# Designing a minibinder for an IrrE N-terminal-like domain-containing protein from Eubacteriales

Target sequence: MNYEDLLNEYTDEDLIIKEKPLQSSNGRIYNNRIAIRKDMPTVDKTCTLAEELGHYYTSSGDILDQENISNRKQEHRARMWAYSKLLPLQFFVLAFKHGCRSIHETAEFLEVSEEFLVDCINAYYSKYGPFLETNGYLFMFSETGLNISKKIV

Starting binder: MSKEELEEIYEQQYTFGSYGSLIQMKESLKEEIKELEKDDDEESKKKKRWLELILKAVELQIKEAEQ

Here is the predicted structure of the unmutated complex.
Amino acid sequence: MNYEDLLNEYTDEDLIIKEKPLQSSNGRIYNNRIAIRKDMPTVDKTCTLAEELGHYYTSSGDILDQENISNRKQEHRARMWAYSKLLPLQFFVLAFKHGCRSIHETAEFLEVSEEFLVDCINAYYSKYGPFLETNGYLFMFSETGLNISKKIV
Amino acid sequence: MSKEELEEIYEQQYTFGSYGSLIQMKESLKEEIKELEKDDDEESKKKKRWLELILKAVELQIKEAEQ
């Protein structure tokens, strides 16, 4: 999912997404308004927008309960939402089938920043542990690395 | 290692990460293989063989990174 796809799917009358000449941050959210720093590569806009959407959609899990969530818990929830949107596990299988062999090639193929990809792998390591078997593949996570192995019969 | 085994390892693996991540993956694999050795059922034996192939691939990548 690229920047245009995110904009098309999530921009509506209740959620306003605009590019702004931000200087102190890459993105901001206030109520129903998301601002993305205008002067960034498109992949950085994609990753930033996904994180701000994560804040919007997970700010309470239920809007009424937002003040009971610590800033670190909210940041974690928003990032996990973003990872699930941009880097679902099946996309790593697509990178495998495409022949990607490095973080650089994988990030380029999946249209995300290398930093976002590495942060996602680290978060999946924390979530799933070192091993996750699904859909005929074994995923092996580490803090900054990934192995995907096709199941032998 | 035969040519067919090498090709199978490359076709079945997708691995990337820093040198430290490769070392971490190696240690995690060795630990899991050791746990699987405690069981005698066919599923554990098949998974052990599978992890041993992955371990070979990770060890090759570590060797390449050390050059």
């Amino acid at each position: 999912m690229n920047y245009e796809d995110l904009l098309n799917e999530y921009t509506d009358e209740d959620l306003i997404i605009k590019e702004k000449p931000l200087q102190s941050s890459n993105g901001r959210i206030y109520n129903n308004r998301i601002a993305i720093r205008k002067d960034m590569p498109t992949v950085d806009k994609t990753c930033t927008l996904a994180e701000e959407l994560g804040h919007y959609y997970t700010s309470s899990g239920d809007i009424l309960d937002q003040e009971n969530i610590s800033n670190r818990k909210q940041e974690h929830r928003a990032r996990m939402w973003a990872y699930s949107k941009l880097l679902p596990l099946q996309f790593f299988v697509l990178a495998f089938k495409h022949g990607c062999r490095s973080i650089h090639e994988t990030a380029e193929f999946l249209e995300v920043s290398e930093e976002f990809l590495v942060d996602c792998i680290n978060a999946y390591y924390s979530k799933y542990g070192p091993f996750l078997e699904t859909n005929g593949y074994l995923f092996m996570f580490s803090e900054t690395g990934l192995n995907i192995s096709k199941k032998i019969v | 290692m035969s040519k067919e085994e090498l090709e199978e390892i490359y076709e079945q693996q997708y691995t990337f990460g820093s040198y430290g991540s490769l070392i971490q993956m190696k240690e995690s694999l060795k630990e899991e293989i050791k746990e699987l050795e405690k069981d005698d059922d066919e599923e554990s034996k098949k998974k052990k063989r599978w992890l041993e192939l992955i371990l070979k691939a990770v060890e090759l990548q570590i060797k390449e990174a050390e050059q």

Every structure and outcome here comes from computational prediction of the interface, not from measurement.

## The binder's strand and the target's C-terminal end

Problem: How does the starting binder, the initial template, fare with phenylalanine in place of Tyr14, tyrosine in place of Phe16, aspartate in place of Arg49 and proline in place of Leu53?

Solution: It comes out behind in the prediction, with no reliable placement on the target. Proline may disrupt the binder's third helix, where Leu53 meets target Ile152, but no replacement can be singled out.

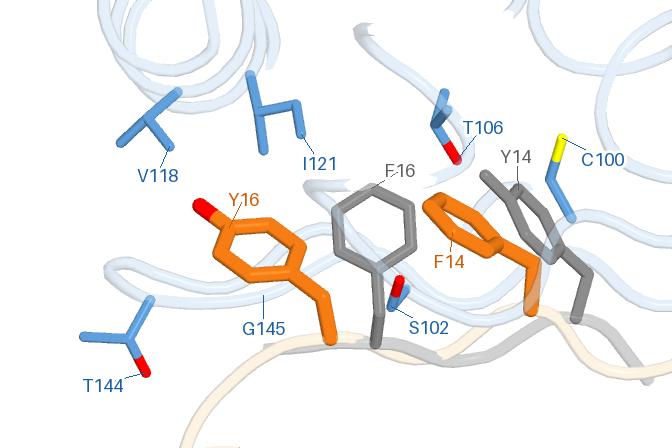
Phenylalanine in place of Tyr14 and tyrosine in place of Phe16 near target Cys100, Thr106 and Ile121, with old side chains gray, new ones orange and target residues blue. Throughout, dashed lines are the polar contacts of just the one model drawn; the text follows the consensus of the predictions, so the two can differ.

Problem: What does alanine in place of Trp50 do?

Solution: The design underperforms in silico. Tryptophan lies against target Glu133, Tyr137, Leu138 and Ser149 through Ile152, and hydrogen-bonds to the Lys150 backbone. Alanine presumably cannot cover this surface, and the binder's position becomes uncertain.

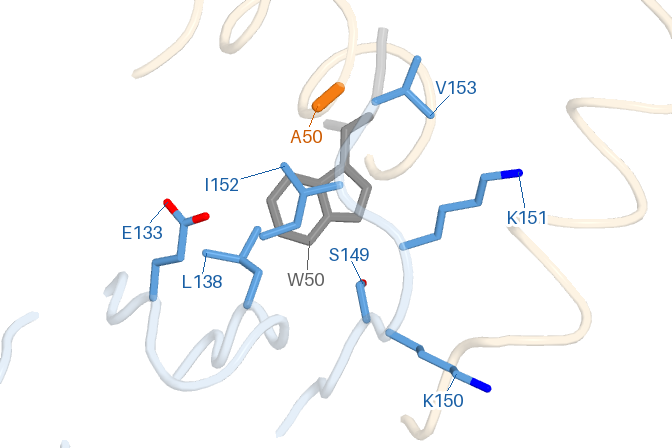
Alanine in place of Trp50, near target Glu133, Leu138 and Lys150.

Problem: What about lysine in place of Gln12?

Solution: The prediction is essentially unchanged, so the template stays. Either residue bonds backbone to backbone with target Lys150, which requires no particular side chain.

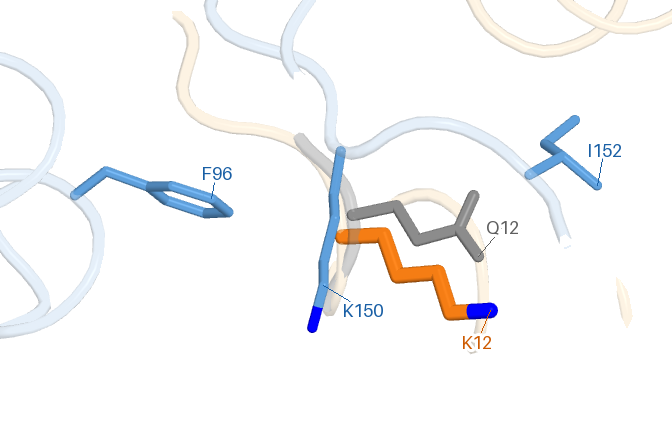
Lysine in place of Gln12, near target Phe96, Lys150 and Ile152.

Problem: And asparagine in place of Gln12?

Solution: A predicted gain makes this the template. The bond to target Lys150 persists, while binder Glu11 adds a hydrogen bond to that lysine, Trp50 bonds to target Ser149, and Ile54 reaches target Leu138. Asparagine may subtly reseat the neighbouring backbone.

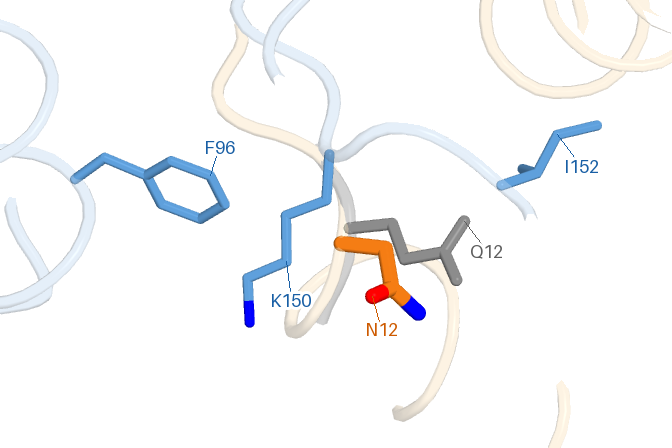
Asparagine in place of Gln12, near target Phe96, Lys150 and Ile152.

## The nonpolar contacts of the second helix and strand

Problem: How does isoleucine in place of Leu29 compare?

Solution: The design is predicted to bind more weakly. Both isomers touch target Phe131 and Met140, but binder Glu11 loses its bond to target Lys150. Side-chain shape seems to matter, though the local contacts do not show why.

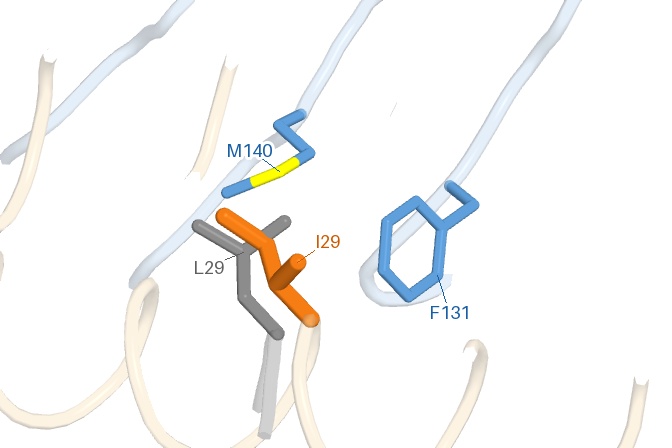
Isoleucine in place of Leu29, beside target Phe131 and Met140.

Problem: What happens with phenylalanine in place of Tyr14 alone?

Solution: The result is a predicted loss. The ring still rests against target Phe96, Cys100 and Ile148, and adds Arg101, but the hydrogen bond to target Thr106 disappears. An aromatic ring here may need that polar anchor.

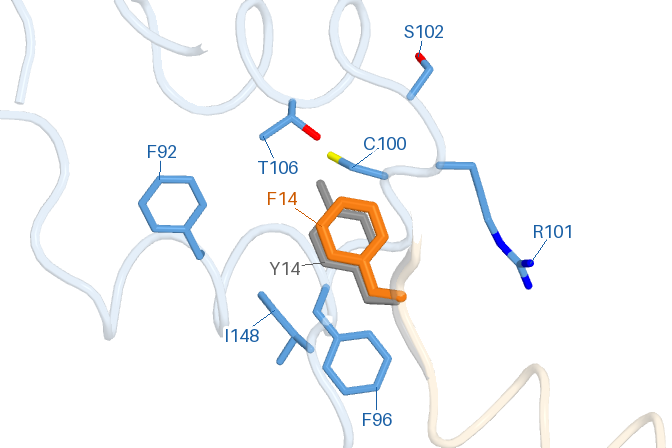
Phenylalanine in place of Tyr14, among target Phe96, Cys100, Thr106 and Ile148.

Problem: What follows from leucine in place of Phe16?

Solution: This design outperforms the template in silico and succeeds it. Leucine keeps target Ser102, Ile103 and Leu146 as neighbours, retains the backbone bond to Leu146, and trades Ile121 for Thr106. A smaller, branched side chain may fit more comfortably against this target helix.

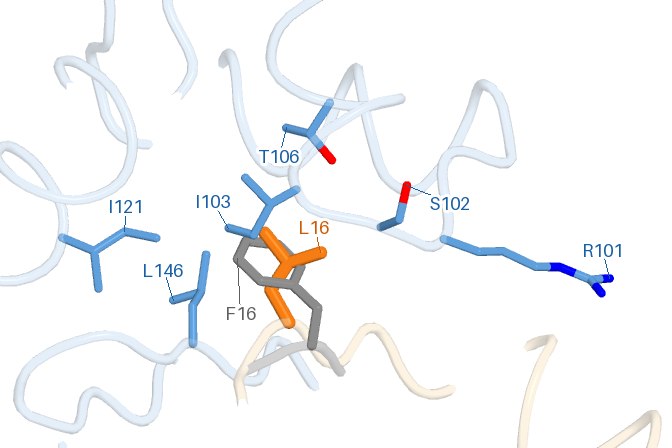
Leucine in place of Phe16, among target Ile103, Thr106, Ile121 and Leu146.

Problem: What comes of combining methionine in place of Tyr14, alanine in place of Ser21, leucine in place of Ser28 and asparagine in place of Leu53?

Solution: The design is predicted to bind more tightly and becomes the template. Met14 keeps contact with target Phe96, Cys100 and Ile148, losing the Thr106 bond but adding one from its backbone to Asn147. Leu28 settles against target Pro130, Met140 and Ser142, whereas serine only grazed the surface. Ala21 gives up a hydrogen bond to target Thr144, and Asn53 largely releases target Ile152. New nonpolar contact may outweigh these losses, but individual contributions are unresolved.

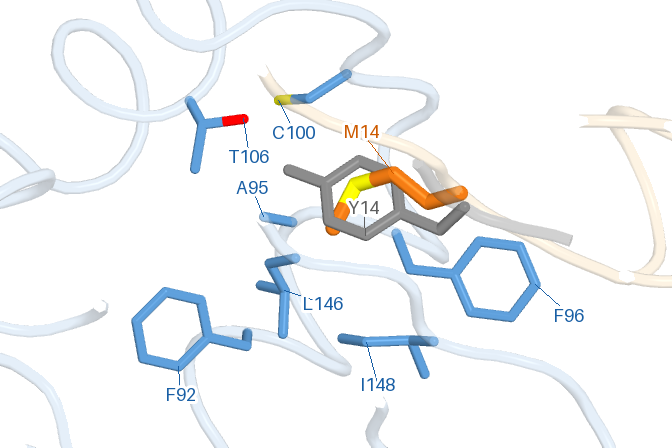
Methionine in place of Tyr14, among target Phe96, Cys100 and Ile148.

## Polar positions on the first and second helices

Problem: Does glutamine in place of Glu7 matter?

Solution: The prediction stays about level, and the template is kept. Neither residue makes lasting contact with the target.

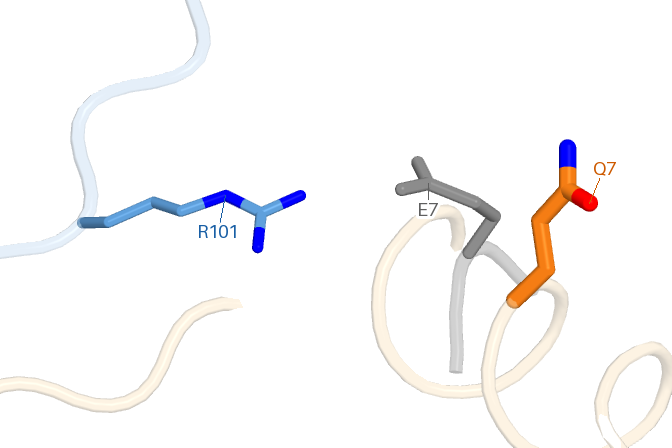
Glutamine in place of Glu7, with target Arg101.

Problem: How does glutamate in place of Gln24 fare?

Solution: It comes out behind in the prediction. Contacts with target Ser142 and Glu143 survive, and a hydrogen bond to Ser142 appears. However, the new negative charge sits close to Glu143, and repulsion probably outweighs the added bond.

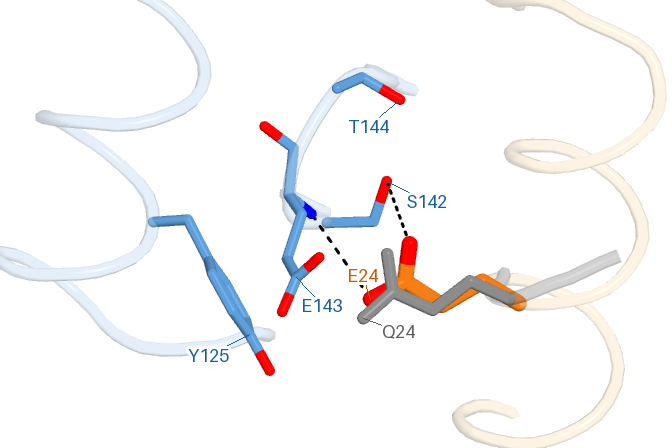
Glutamate in place of Gln24, near target Ser142 and Glu143.

## The paired strands and the helices around them

Problem: What results from tyrosine in place of Asn12, alanine in place of Leu16, threonine in place of Gln24 and leucine in place of Ile54?

Solution: A large predicted loss follows, with no dependable arrangement of the complex. Alanine plausibly leaves a gap beside target Ile103, Thr106 and Leu146, though the other replacements also alter contacting residues.

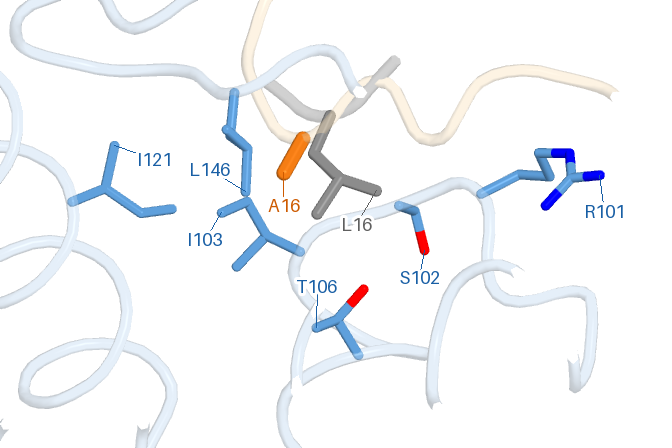
Alanine in place of Leu16, among target Ile103, Thr106 and Leu146.

Problem: What about phenylalanine in place of Leu29?

Solution: The design is far less likely to bind, by the model. The ring still meets target Phe131 and Met140, but binder Asn12 and Gln13 lose their hydrogen bonds to target Lys150 and Asn147, respectively. Extra bulk may shift the binder and strain the strand pairing.

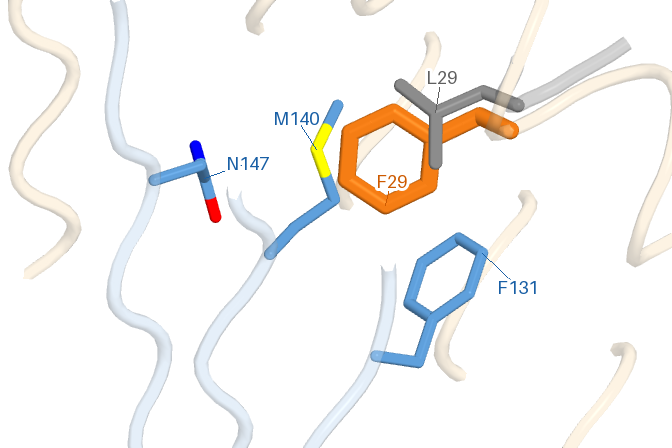
Phenylalanine in place of Leu29, near target Phe131, Met140 and Asn147.

Problem: What does phenylalanine in place of Leu16 do in this template?

Solution: It underperforms in silico. The ring regains target Ile121 but loses Arg101. This agrees with the earlier comparison, suggesting that leucine's fit matters more than reaching Ile121.

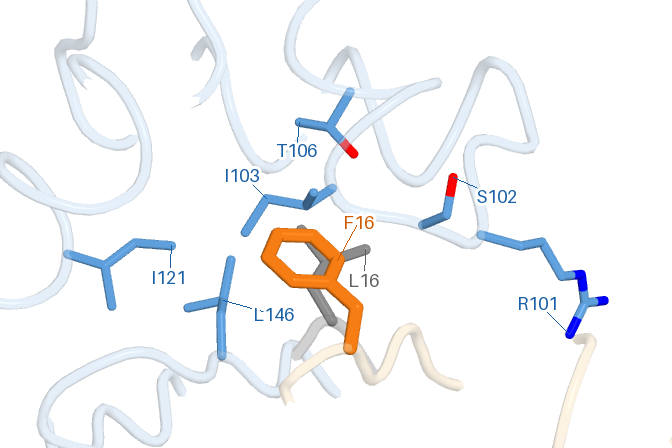
Phenylalanine in place of Leu16, near target Arg101, Ile103 and Ile121.

Problem: How do glutamine in place of Asn12, proline in place of Gln13, tyrosine in place of Met14 and phenylalanine in place of Leu16 act together?

Solution: The design comes out far behind in the prediction and cannot be placed reliably. Apart from proline, these replacements restore starting residues. Suspicion therefore falls on proline, which suits strands poorly and removes the side chain that bonds to target Asn147, but its effect is not isolated.

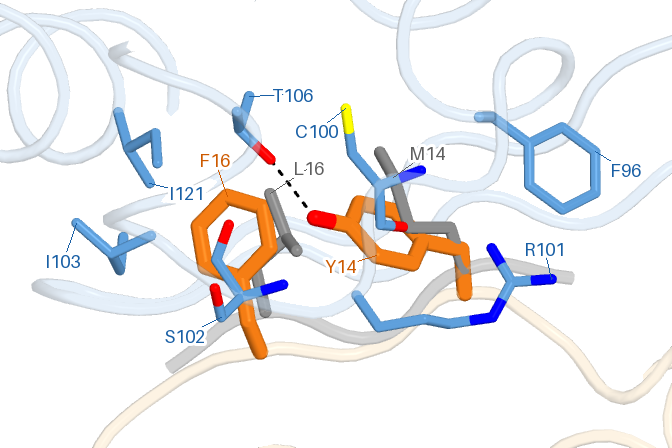
Tyrosine in place of Met14 and phenylalanine in place of Leu16, near target Phe96, Ile103 and Thr106.

Problem: What happens with arginine in place of Glu7, glutamine in place of Asn12, leucine in place of Met14 and valine in place of Gln24?

Solution: Binding is predicted to be much weaker. Leu14 keeps its backbone bonds, but its side chain loses target Cys100 and Ile148 while meeting Arg101. Val24 only brushes target Ser142 and loses the bond to the Glu143 backbone. Both may contribute, as may giving up Asn12.

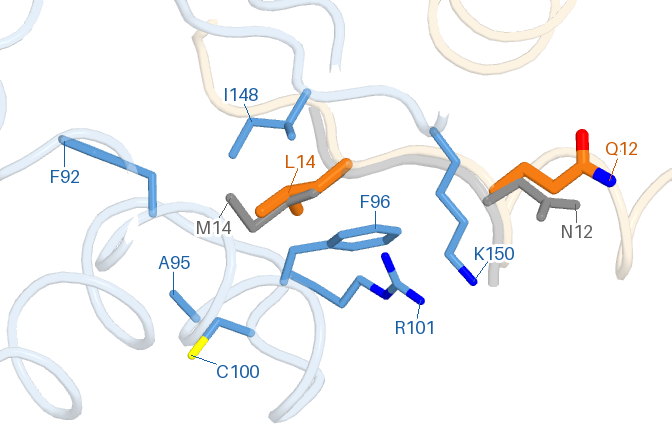
Leucine in place of Met14 and glutamine in place of Asn12, near target Phe96, Ile148 and Lys150.

Problem: How does tyrosine in place of Arg49 compare?

Solution: It roughly ties in silico, so the template stands. Tyrosine leans on target Ile152, which arginine scarcely reaches, but this contact apparently adds little.

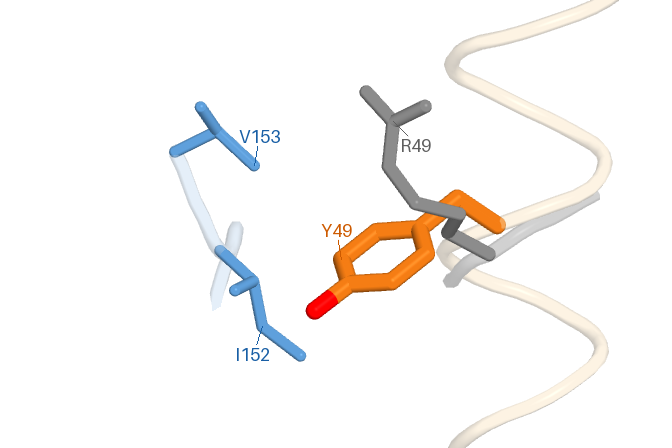
Tyrosine in place of Arg49, beside target Ile152 and Val153.

Problem: What comes of tyrosine in place of Glu11, asparagine in place of Gln13, aspartate in place of Thr15 and tyrosine in place of Met25?

Solution: The predicted loss is large, and no convincing complex emerges. In the template, Gln13 and Thr15 hydrogen-bond to target Asn147, while Met25 nestles against target Met140, Gly145 and Leu146. Disturbed bonds or crowding could be responsible, but the cause remains open.

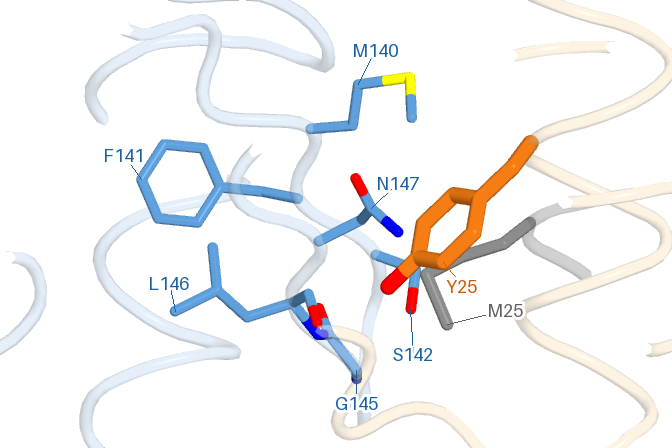
Tyrosine in place of Met25, near target Met140, Gly145 and Leu146.

## The whole interface

The best design comes out far ahead of the start in the prediction, with a confidently modelled interface. It carries asparagine in place of Gln12, methionine in place of Tyr14, leucine in place of Phe16, alanine in place of Ser21, leucine in place of Ser28 and asparagine in place of Leu53.

Final binder: MSKEELEEIYENQMTLGSYGALIQMKELLKEEIKELEKDDDEESKKKKRWLENILKAVELQIKEAEQ

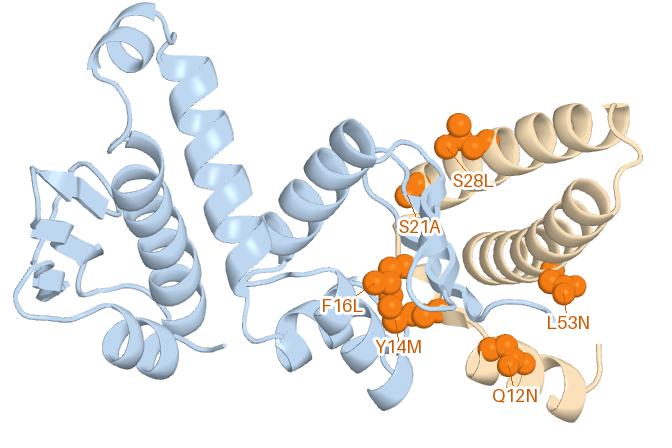
The final complex, with the target pale blue, the binder pale orange and side chains that differ from the start as orange spheres.

The predictions favor a binder whose backbone at positions 12, 14 and 16 pairs with target Lys150, Ile148 and Leu146, while Gln13 and Thr15 bond to target Asn147. They prefer asparagine at 12 and leucine at 16. At 14, tyrosine is favored over phenylalanine, and methionine serves in the best design, though it is never tested alone.

On the binder's helices, the favored design covers target Phe131 and Met140 with nonpolar Met25, Leu28 and Leu29, sets neutral Gln24 beside target Glu143, and lays the broad Trp50 ring against the target's C-terminal end. Binder positions 7 and 49 appear tolerant. The predictions argue against shrinking Trp50, placing negative charge at 24, using isoleucine or phenylalanine at 29 and, less certainly, putting proline in the strand or third helix.